Biochemist: How does the starting nanobody sit on this MD-2-related lipid-recognition domain-containing protein from Oppiidae?

Target: MYRLMCLAVLVAFVSAKGLPYKDCAHHEVTDFEITGCTTNPCTLHKGSNITVTVEFVANQDSATAELDLIAKIGELELPIPAPDKNACHFMKCPLKKGETHKLVYPATIPAAAPTIEADVTAKLKGEHGDLVCGTVHGDIQD

Starting design: QVQLQESGGGLVQPGGSLRLSCAASGTDSPPIVMGWYRQAPGKERELVASIIDGWLTHYAESVEGRFTISRDNVKNTLYLQMNSLKPEDTAMYYCRDFIRGSWGQGTQVTVSS

This is the structural model for those sequences.
């Protein structure tokens, strides 16, 4: 009887609906979508408009939510400037611990972006620490 | 394996300027994710500036506003324009290709009265 395997499968199934991603927090995300993406790695096209949708269970009460983006390309890690770091402009704040919240973030892939692959880590930070953390491997193409 | 060759270092007075160059060769695909590191005597090598060509640059706080990283796609050459140089900028400067993990041999910058 594979009791450990059943538990491991149940823990591994905390992956959200939608686009697969690597969790770097505590599996708060329940649904994750990016326009034009069905797989990870995710192929995106220069100059296209996308919408990133994240549904998650708040792990804290927080009046604020700040978006941080970090790219890793080979050994280089650097912040990506988000157009608007205030995530409360794209979801209802304040956040209440235990409630489900939905972030809907419109973005444009820069036309000037090079053809490149990167791991992009997105963190949403509340007053008491990370609200969500996830990594997707992005592939920017023409 | 890409070959990287730095040049343009030298002795300069405080407040002066230098432009470092890093020529890349030995590859069919030009390196587009690159940076400049520096290492002062007795210190660890530190990232000074980085570029993702055509998109994004980033600078260490100690050089922001004084240094400018850029790249010439035709010459396959990375540049570091260093203005308002200070004695604490004295170091061996290295370029790096982040994708291939390659380093140049370095060029010395000395800022002294």
């Amino acid at each position: 009887m594979y009791r450990l395997m059943c538990l491991a499968v149940l823990v591994a199934f905390v992956s959200a609906k939608g686009l697969p991603y690597k969790d770097c927090a505590h599996h708060e995300v329940t649904d994750f979508e990016i326009t034009g993406c069905t797989t990870n790695p995710c192929t995106l096209h220069k100059g296209s408009n996308i919408t990133v949708t994240v549904e998650f269970v708040a792990n804290q009460d927080s009046a604020t939510a700040e978006l941080d983006l970090i790219a890793k390309i080979g050994e280089l890690e650097l912040p990506i400037p988000a157009p608007d770091k205030n995530a409360c402009h794209f979801m209802k704040c304040p956040l209440k611990k235990g409630e489900t919240h939905k972030l809907v973030y419109p973005a444009t892939i820069p036309a000037a972006a090079p053809t490149i692959e990167a791991d992009v880590t997105a963190k949403l930070k509340g007053e008491h620490g990370d609200l969500v953390c996830g990594t997707v491997h992005g592939d920017i193409q023409d | 394996q890409v070959q990287l060759q730095e040049s343009g270092g030298g002795l300069v007075q405080p407040g002066g300027s230098l432009r470092l160059s890093c020529a890349a060769s030995g590859t069919d695909s030009p390196p587009i994710v690159m940076g400049w590191y520096r290492q002062a005597p007795g210190k660890e090598r530190e990232l000074v500036a980085s570029i993702i060509d055509g998109w994004l640059t980033h600078y260490a706080e100690s050089v922001e506003g004084r240094f400018t990283i850029s790249r010439d796609n035709v010459k396959n050459t990375l540049y570091l324009q260093m203005n308002s140089l200070k004695p604490e900028d004295t170091a061996m400067y290295y370029c790096r290709d982040f994708i291939r993990g390659s380093w140049g041999q370095g060029t010395q910058v000395t800022v002294s009265s």

Structural biologist: Every structure here, and every gain, loss or unchanged outcome, is a computational estimate rather than a measurement. Numbering runs sequentially along each chain, without an antibody scheme.

The binder's CDR2 covers a largely nonpolar surface: Ser50 meets target Leu76; Ile52 meets target Ile73, Leu78 and Pro114; and Trp55, Leu56 and His58 lie against a proline-rich patch. Binder Val33 in CDR1 and Ile99 in CDR3 touch target Ile73. Also in CDR3, Phe98 rests on target Leu76, and Arg96 forms a salt bridge with target Glu75.

Biochemist: The first trial gives the binder methionine in place of Ile52 and aspartate in place of His58. What happens?

Structural biologist: Computed binding goes up, making this the current lead. Met52 keeps target Leu78 and Pro114 but loses Ile73, while Asp58 lies against target Pro79 as histidine did. These contacts don't explain the gain, and neither replacement can take sole credit.

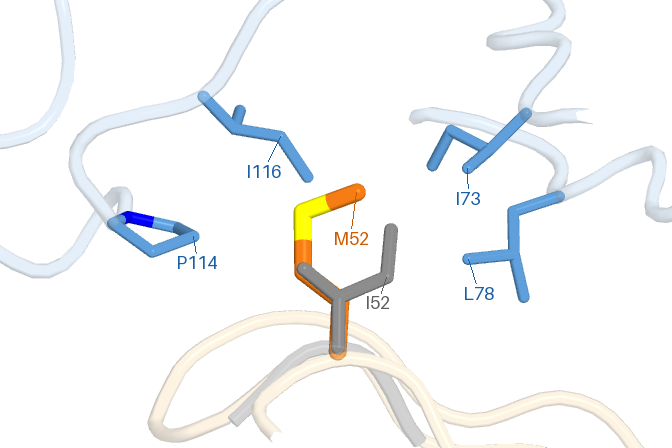
Methionine (orange) in place of binder Ile52 (gray), with target Ile73, Leu78, Pro114 and Ile116 in blue. The close-ups each come from a single predicted structure, whose polar contacts are dashed; the text follows the consensus of the predictions, so the two can differ.

Biochemist: What about isoleucine in place of Met52, with aspartate in place of Phe98?

Structural biologist: That is predicted to bind far more weakly, so the current lead stands. The binder cannot be placed reliably, leaving its new contacts unknown. Phe98 lay against target Glu75 and Leu76; aspartate plausibly sacrifices nonpolar cover and brings like charges together.

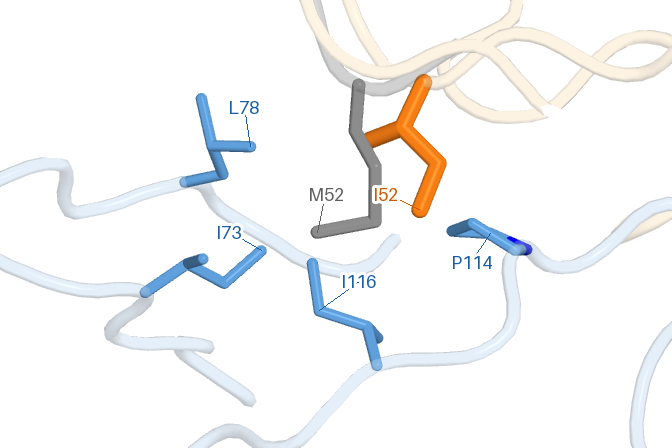
Isoleucine in place of binder Met52, with target Ile73, Leu78, Pro114 and Ile116.

Biochemist: And isoleucine in place of Met52, with leucine in place of Ile99?

Structural biologist: The pair is predicted to be neutral and isn't kept. Ile52 trades target Pro114 for Ile73, and binder Val33 and Trp55 lose contacts while Asp58 gains one. Either side chain at position 99 only grazes the target, which may make that exchange tolerable.

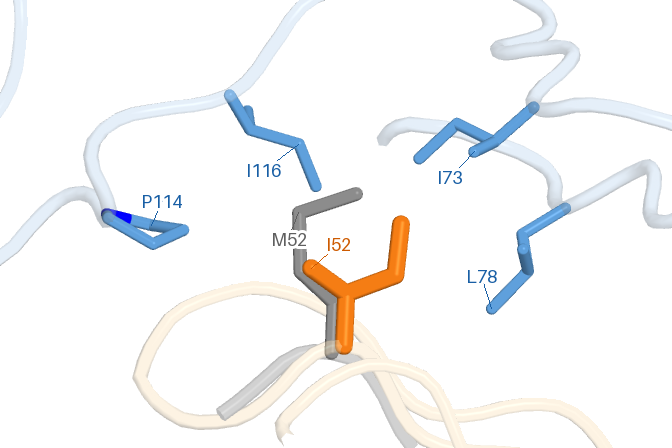
Isoleucine in place of binder Met52, shown with target Ile73, Leu78, Pro114 and Ile116.

Biochemist: How does proline in place of Val33 fare with valine in place of Ile99?

Structural biologist: The modelled interface deteriorates sharply, and both are dropped. No dependable pose emerges. Val33 touched target Ile73, and proline, which restricts the backbone and lacks an amide hydrogen, might distort that part of CDR1.

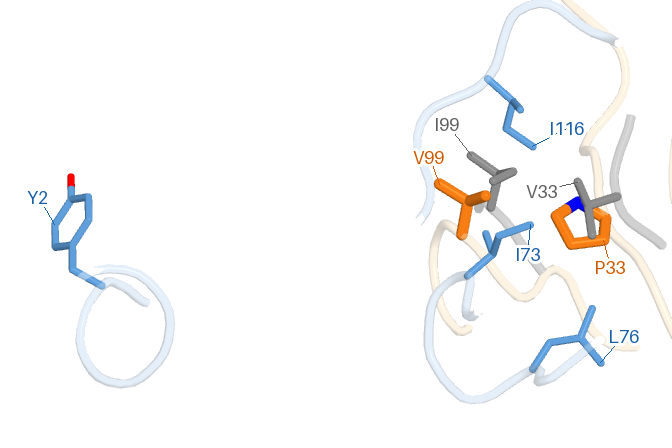
Proline in place of binder Val33 and valine in place of Ile99, with target Tyr2, Ile73, Leu76 and Ile116.

Biochemist: What follows from isoleucine in place of both Asp28 and Met52?

Structural biologist: This design is predicted to bind more tightly and becomes the current lead. Branched, nonpolar Ile52 reaches target Ile73 as well as Leu78 and Pro114. Binder Pro31 gains target Ile116, and Asp58 gains target Leu78. Position 28 in CDR1 makes no persistent contact before or after, so any contribution from it is presumably indirect.

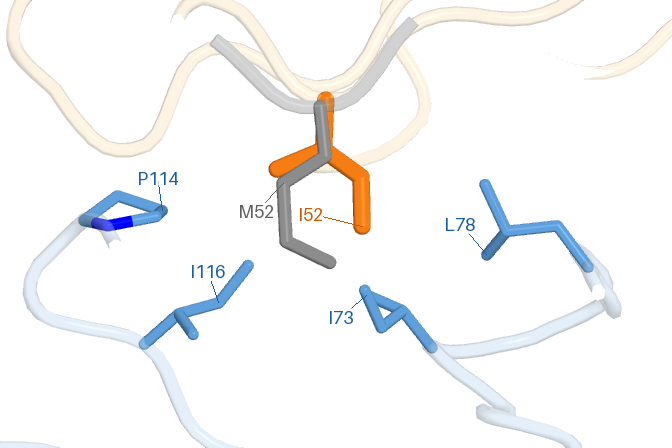
Isoleucine in place of binder Met52, alongside target Ile73, Leu78, Pro114 and Ile116.

Biochemist: And histidine in place of both Leu56 and Arg96?

Structural biologist: Computed binding goes down steeply; neither stays. Leu56 lay against target Leu78, Ile80 and Pro81, whereas His56 merely brushes Leu78. The salt bridge to target Glu75 becomes a hydrogen bond. Histidine, polar and mostly uncharged, probably substitutes poorly in both roles.

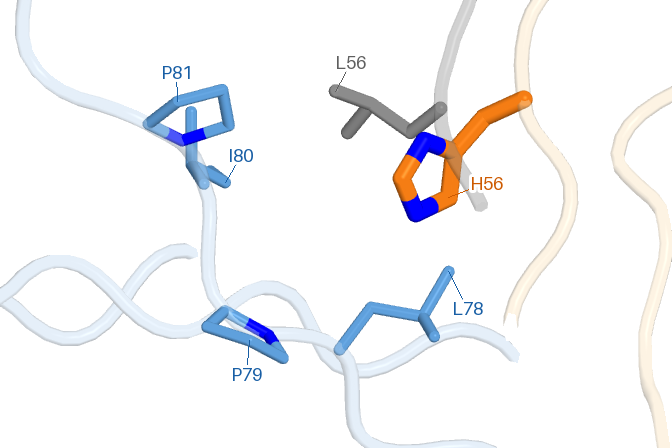
Histidine in place of binder Leu56, with target Leu78, Pro79, Ile80 and Pro81.

Biochemist: Suppose histidine in place of Arg96 comes with isoleucine in place of Pro31?

Structural biologist: That is predicted to be strongly deleterious, leaving the current lead unchanged. Ile31 loses proline's contact with target Ile116, His96 scarcely reaches target Glu75, and binder Tyr37 loses its hydrogen bond to that glutamate. Both His96 trials suggest the salt bridge matters, though neither isolates it.

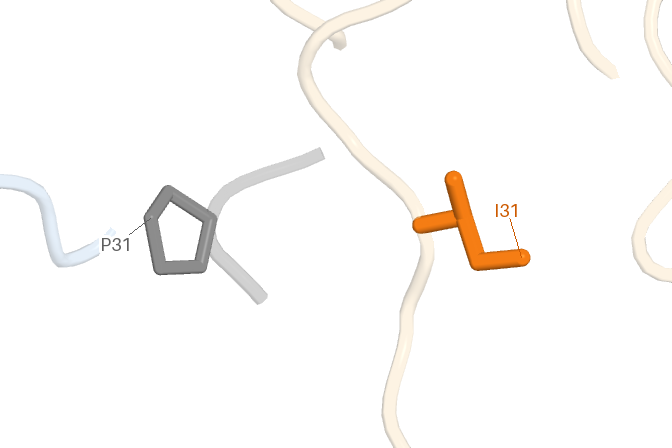
Isoleucine in place of binder Pro31, with the old binder overlaid on the new pose and no target residue close enough to draw.

Biochemist: What about phenylalanine in place of Trp55 and tyrosine in place of Phe98?

Structural biologist: Together they are predicted to improve binding, and both enter the current lead. Trp55 touched target Ala113 and Pro114; Phe55 adds Pro110 and Ala112, so the smaller ring may fit this loop more snugly. Tyr98 preserves the contacts with target Glu75 and Leu76. The gain comes despite binder Tyr37 losing its hydrogen bond and Leu56 losing target Leu78 and Ile80.

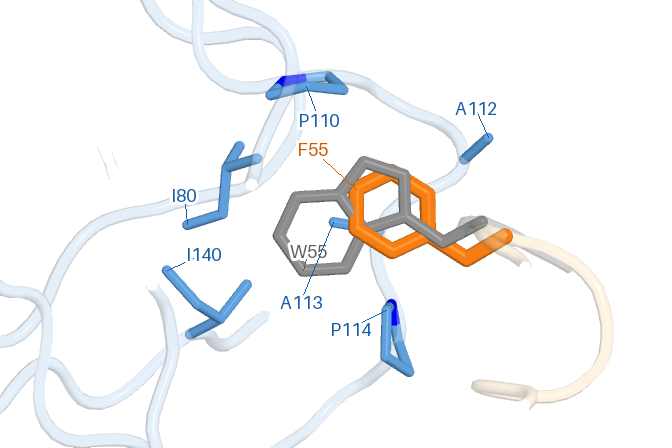
Phenylalanine in place of binder Trp55, with target residues including Pro110, Ala112, Ala113 and Pro114.

Biochemist: Next, leucine in place of Pro31 and methionine in place of Gly54?

Structural biologist: The pair is predicted to impair binding severely and is discarded. Pro31 met target Ile116 and Gly54 skimmed target Ala112, but neither larger side chain finds a steady partner. Target Pro114 also passes from binder Ile52 to Asp53. Proline's rigidity and glycine's flexibility may help shape these binder loops.

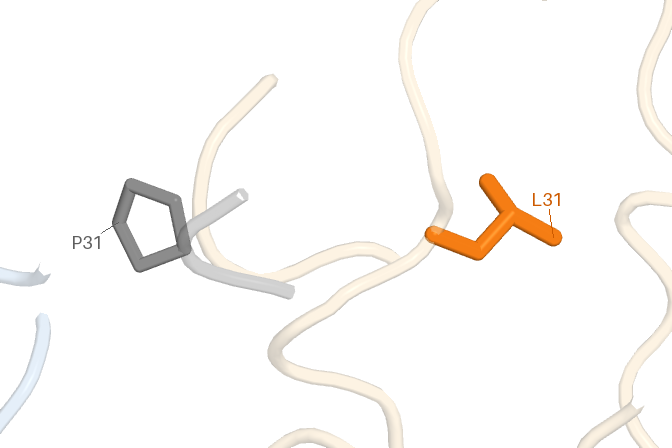
Leucine in place of binder Pro31, with the old binder overlaid on the new pose and no target residue within drawing range.

Biochemist: How about alanine in place of Gly54 with aspartate in place of Phe55?

Structural biologist: Computed binding falls a long way, and the current lead holds. There is no trustworthy pose to inspect. Phe55 covered the target's alanines and prolines around Ala113, where a carboxylate would probably shed water without finding a compensating charge. Losing glycine could contribute too.

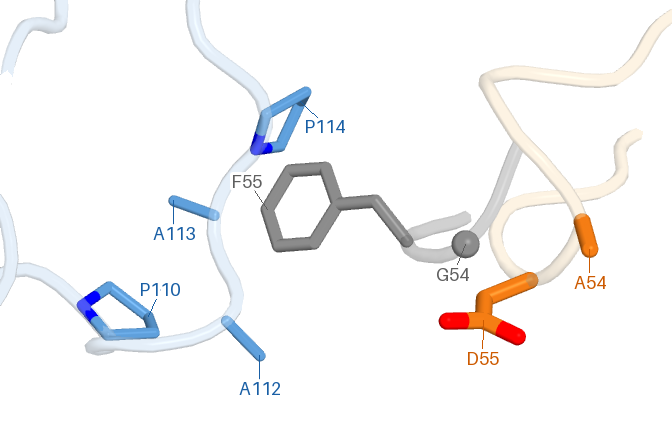
Aspartate in place of binder Phe55 and alanine in place of Gly54, with target Pro110, Ala112, Ala113 and Pro114.

Biochemist: And serine in place of Pro31, with leucine in place of Tyr98?

Structural biologist: This variant is predicted to bind much more weakly and is set aside. Leu98 retains target Glu75 and Leu76, even adding a backbone-to-backbone hydrogen bond with Glu75. But Ser31 loses target Ile116, while binder Val33 and Ile52 leave target Ile73 for Leu76. An extra hydrogen bond apparently cannot offset the altered packing.

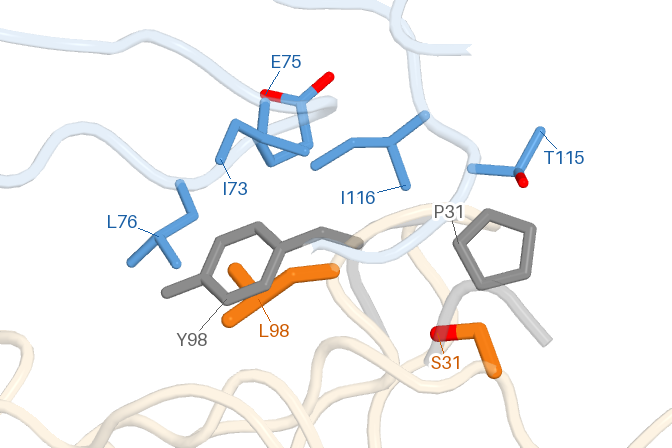
Leucine in place of binder Tyr98 and serine in place of Pro31, with target Ile73, Glu75, Leu76, Thr115 and Ile116.

Biochemist: What does leucine in place of both Pro31 and Asp58 do?

Structural biologist: The modelled interface deteriorates greatly, so neither is retained. The old residues met target Ile116 and Pro79, respectively, but the new arrangement is too uncertain to explain the loss. Replacing Pro31 is a recurring suspect, which leaves Leu58 hard to judge.

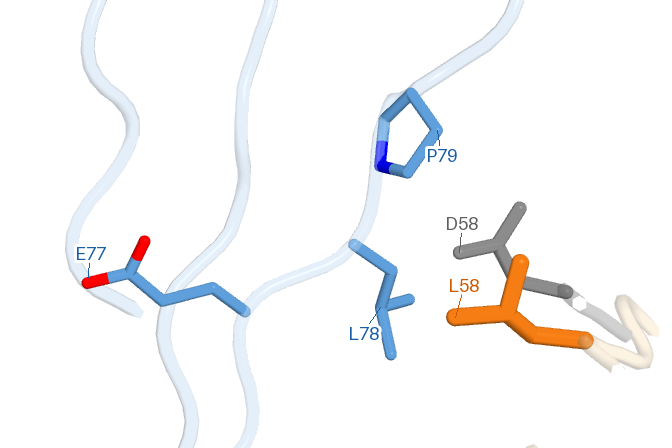
Leucine in place of binder Asp58, with target Glu77, Leu78 and Pro79.

Biochemist: What of valine in place of Ile52 and methionine in place of Tyr98?

Structural biologist: They are predicted to be highly deleterious, and the current lead remains. Valine, one carbon smaller, only grazes the target's Ile73, Leu78 and Pro114, where isoleucine sat closely. Met98 keeps tyrosine's partners and adds a backbone hydrogen bond to target Glu75, but binder Arg96 loses its salt bridge there. Looser packing and lost charge pairing could both contribute.

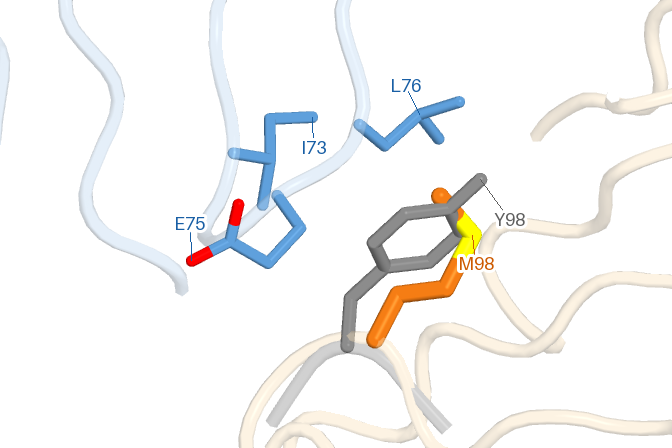
Methionine in place of binder Tyr98, with target Ile73, Glu75 and Leu76.

Biochemist: And tryptophan in place of both Val33 and Leu56?

Structural biologist: Computed binding goes down sharply, and the pair is dropped. The binder adopts a different pose. Position 33 leaves target Ile73 for Leu78, Pro81 and Ala112, hydrogen bonding to that alanine's backbone. Position 56 moves from target Pro81 to Ala112, Ala113 and Pro114. The rings may be too bulky for the previous arrangement.

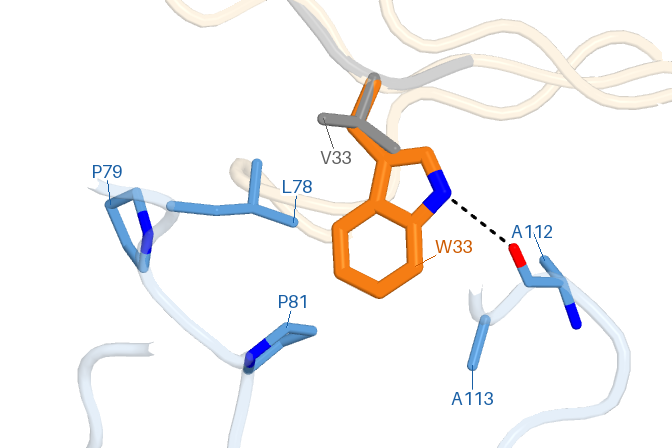
Tryptophan in place of binder Val33, with the old binder overlaid on the new pose and target Leu78, Pro79, Pro81, Ala112 and Ala113.

Biochemist: How does valine in place of Ile52 fare with asparagine in place of Tyr98?

Structural biologist: That combination is predicted to bind more weakly and isn't carried forward. Val52 keeps target Leu78 and Pro114 but misses Ile73; Asn98 keeps target Leu76 but misses Glu75. Both smaller side chains seem to cover less of the surface.

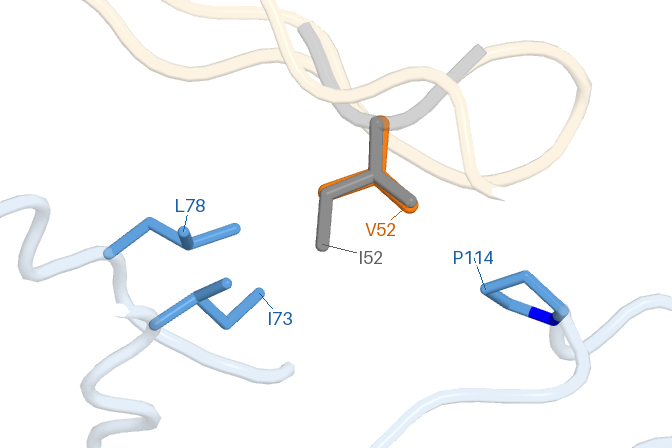
Valine in place of binder Ile52, with target Ile73, Leu78 and Pro114.

Biochemist: What about glutamate in place of Asp58 and isoleucine in place of Tyr98?

Structural biologist: They are predicted to impair binding greatly, so neither is adopted. The longer Glu58 meets target Leu78 instead of Pro79, and Ile98 retains target Leu76 but loses Glu75. Binder Phe55 and Leu56 also lose target Pro110 and Pro81, respectively, suggesting a disturbance beyond the replaced residues.

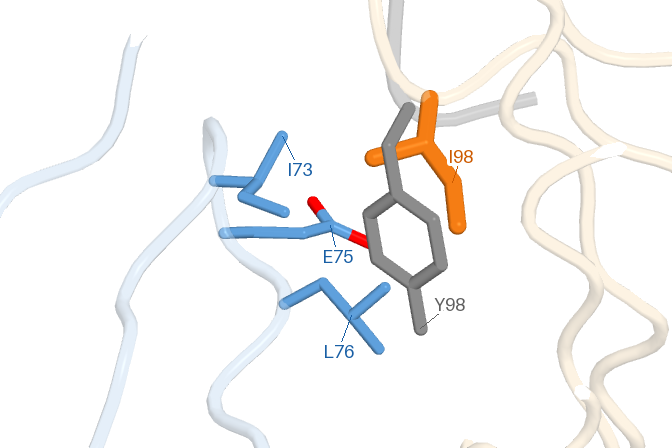
Isoleucine in place of binder Tyr98, with target Ile73, Glu75 and Leu76.

Biochemist: Which design comes out best overall?

Structural biologist: The one from the eighth trial, with isoleucine in place of Asp28, phenylalanine in place of Trp55, aspartate in place of His58 and tyrosine in place of Phe98. It is predicted to bind far more tightly than the starting design, with moderate confidence in the modelled interface.

Final design: QVQLQESGGGLVQPGGSLRLSCAASGTISPPIVMGWYRQAPGKERELVASIIDGFLTDYAESVEGRFTISRDNVKNTLYLQMNSLKPEDTAMYYCRDYIRGSWGQGTQVTVSS

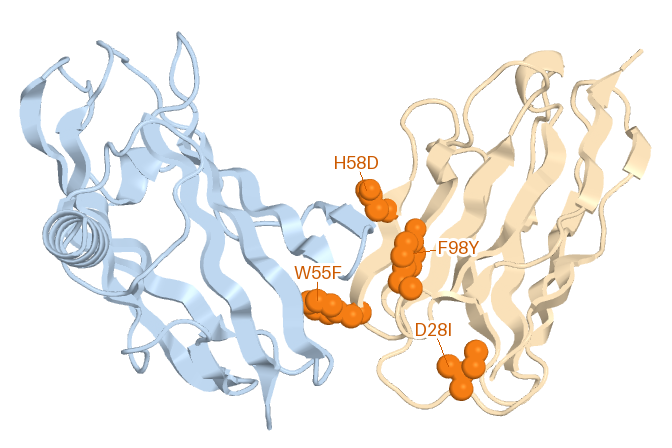
The final complex, with the target pale blue, the binder pale orange and side chains that differ from the start as orange spheres.

Biochemist: So what does this target want from a binder?

Structural biologist: The predictions favor closely fitted nonpolar contacts alongside a salt bridge. Binder Ile52 spans target Ile73, Leu78 and Pro114, supported by compact Val33; methionine seems tolerable at position 52, while valine appears too small. Binder Phe55 supplies a ring for the target loop from Pro110 to Pro114. The binder's Pro31, Ser50, Leu56 and Asp58 meet target Ile116, Leu76, Pro81 and Pro79, respectively. Around target Glu75 and Leu76, the favored partners are positively charged Arg96 and an aromatic residue at 98.

The predictions disfavor designs that replace binder Pro31 or Gly54, put aspartate at 55 or 98, put histidine at 96 or proline at 33, or crowd 33 and 56 with tryptophan. Because every trial pairs replacements, these preferences for individual positions remain inferences.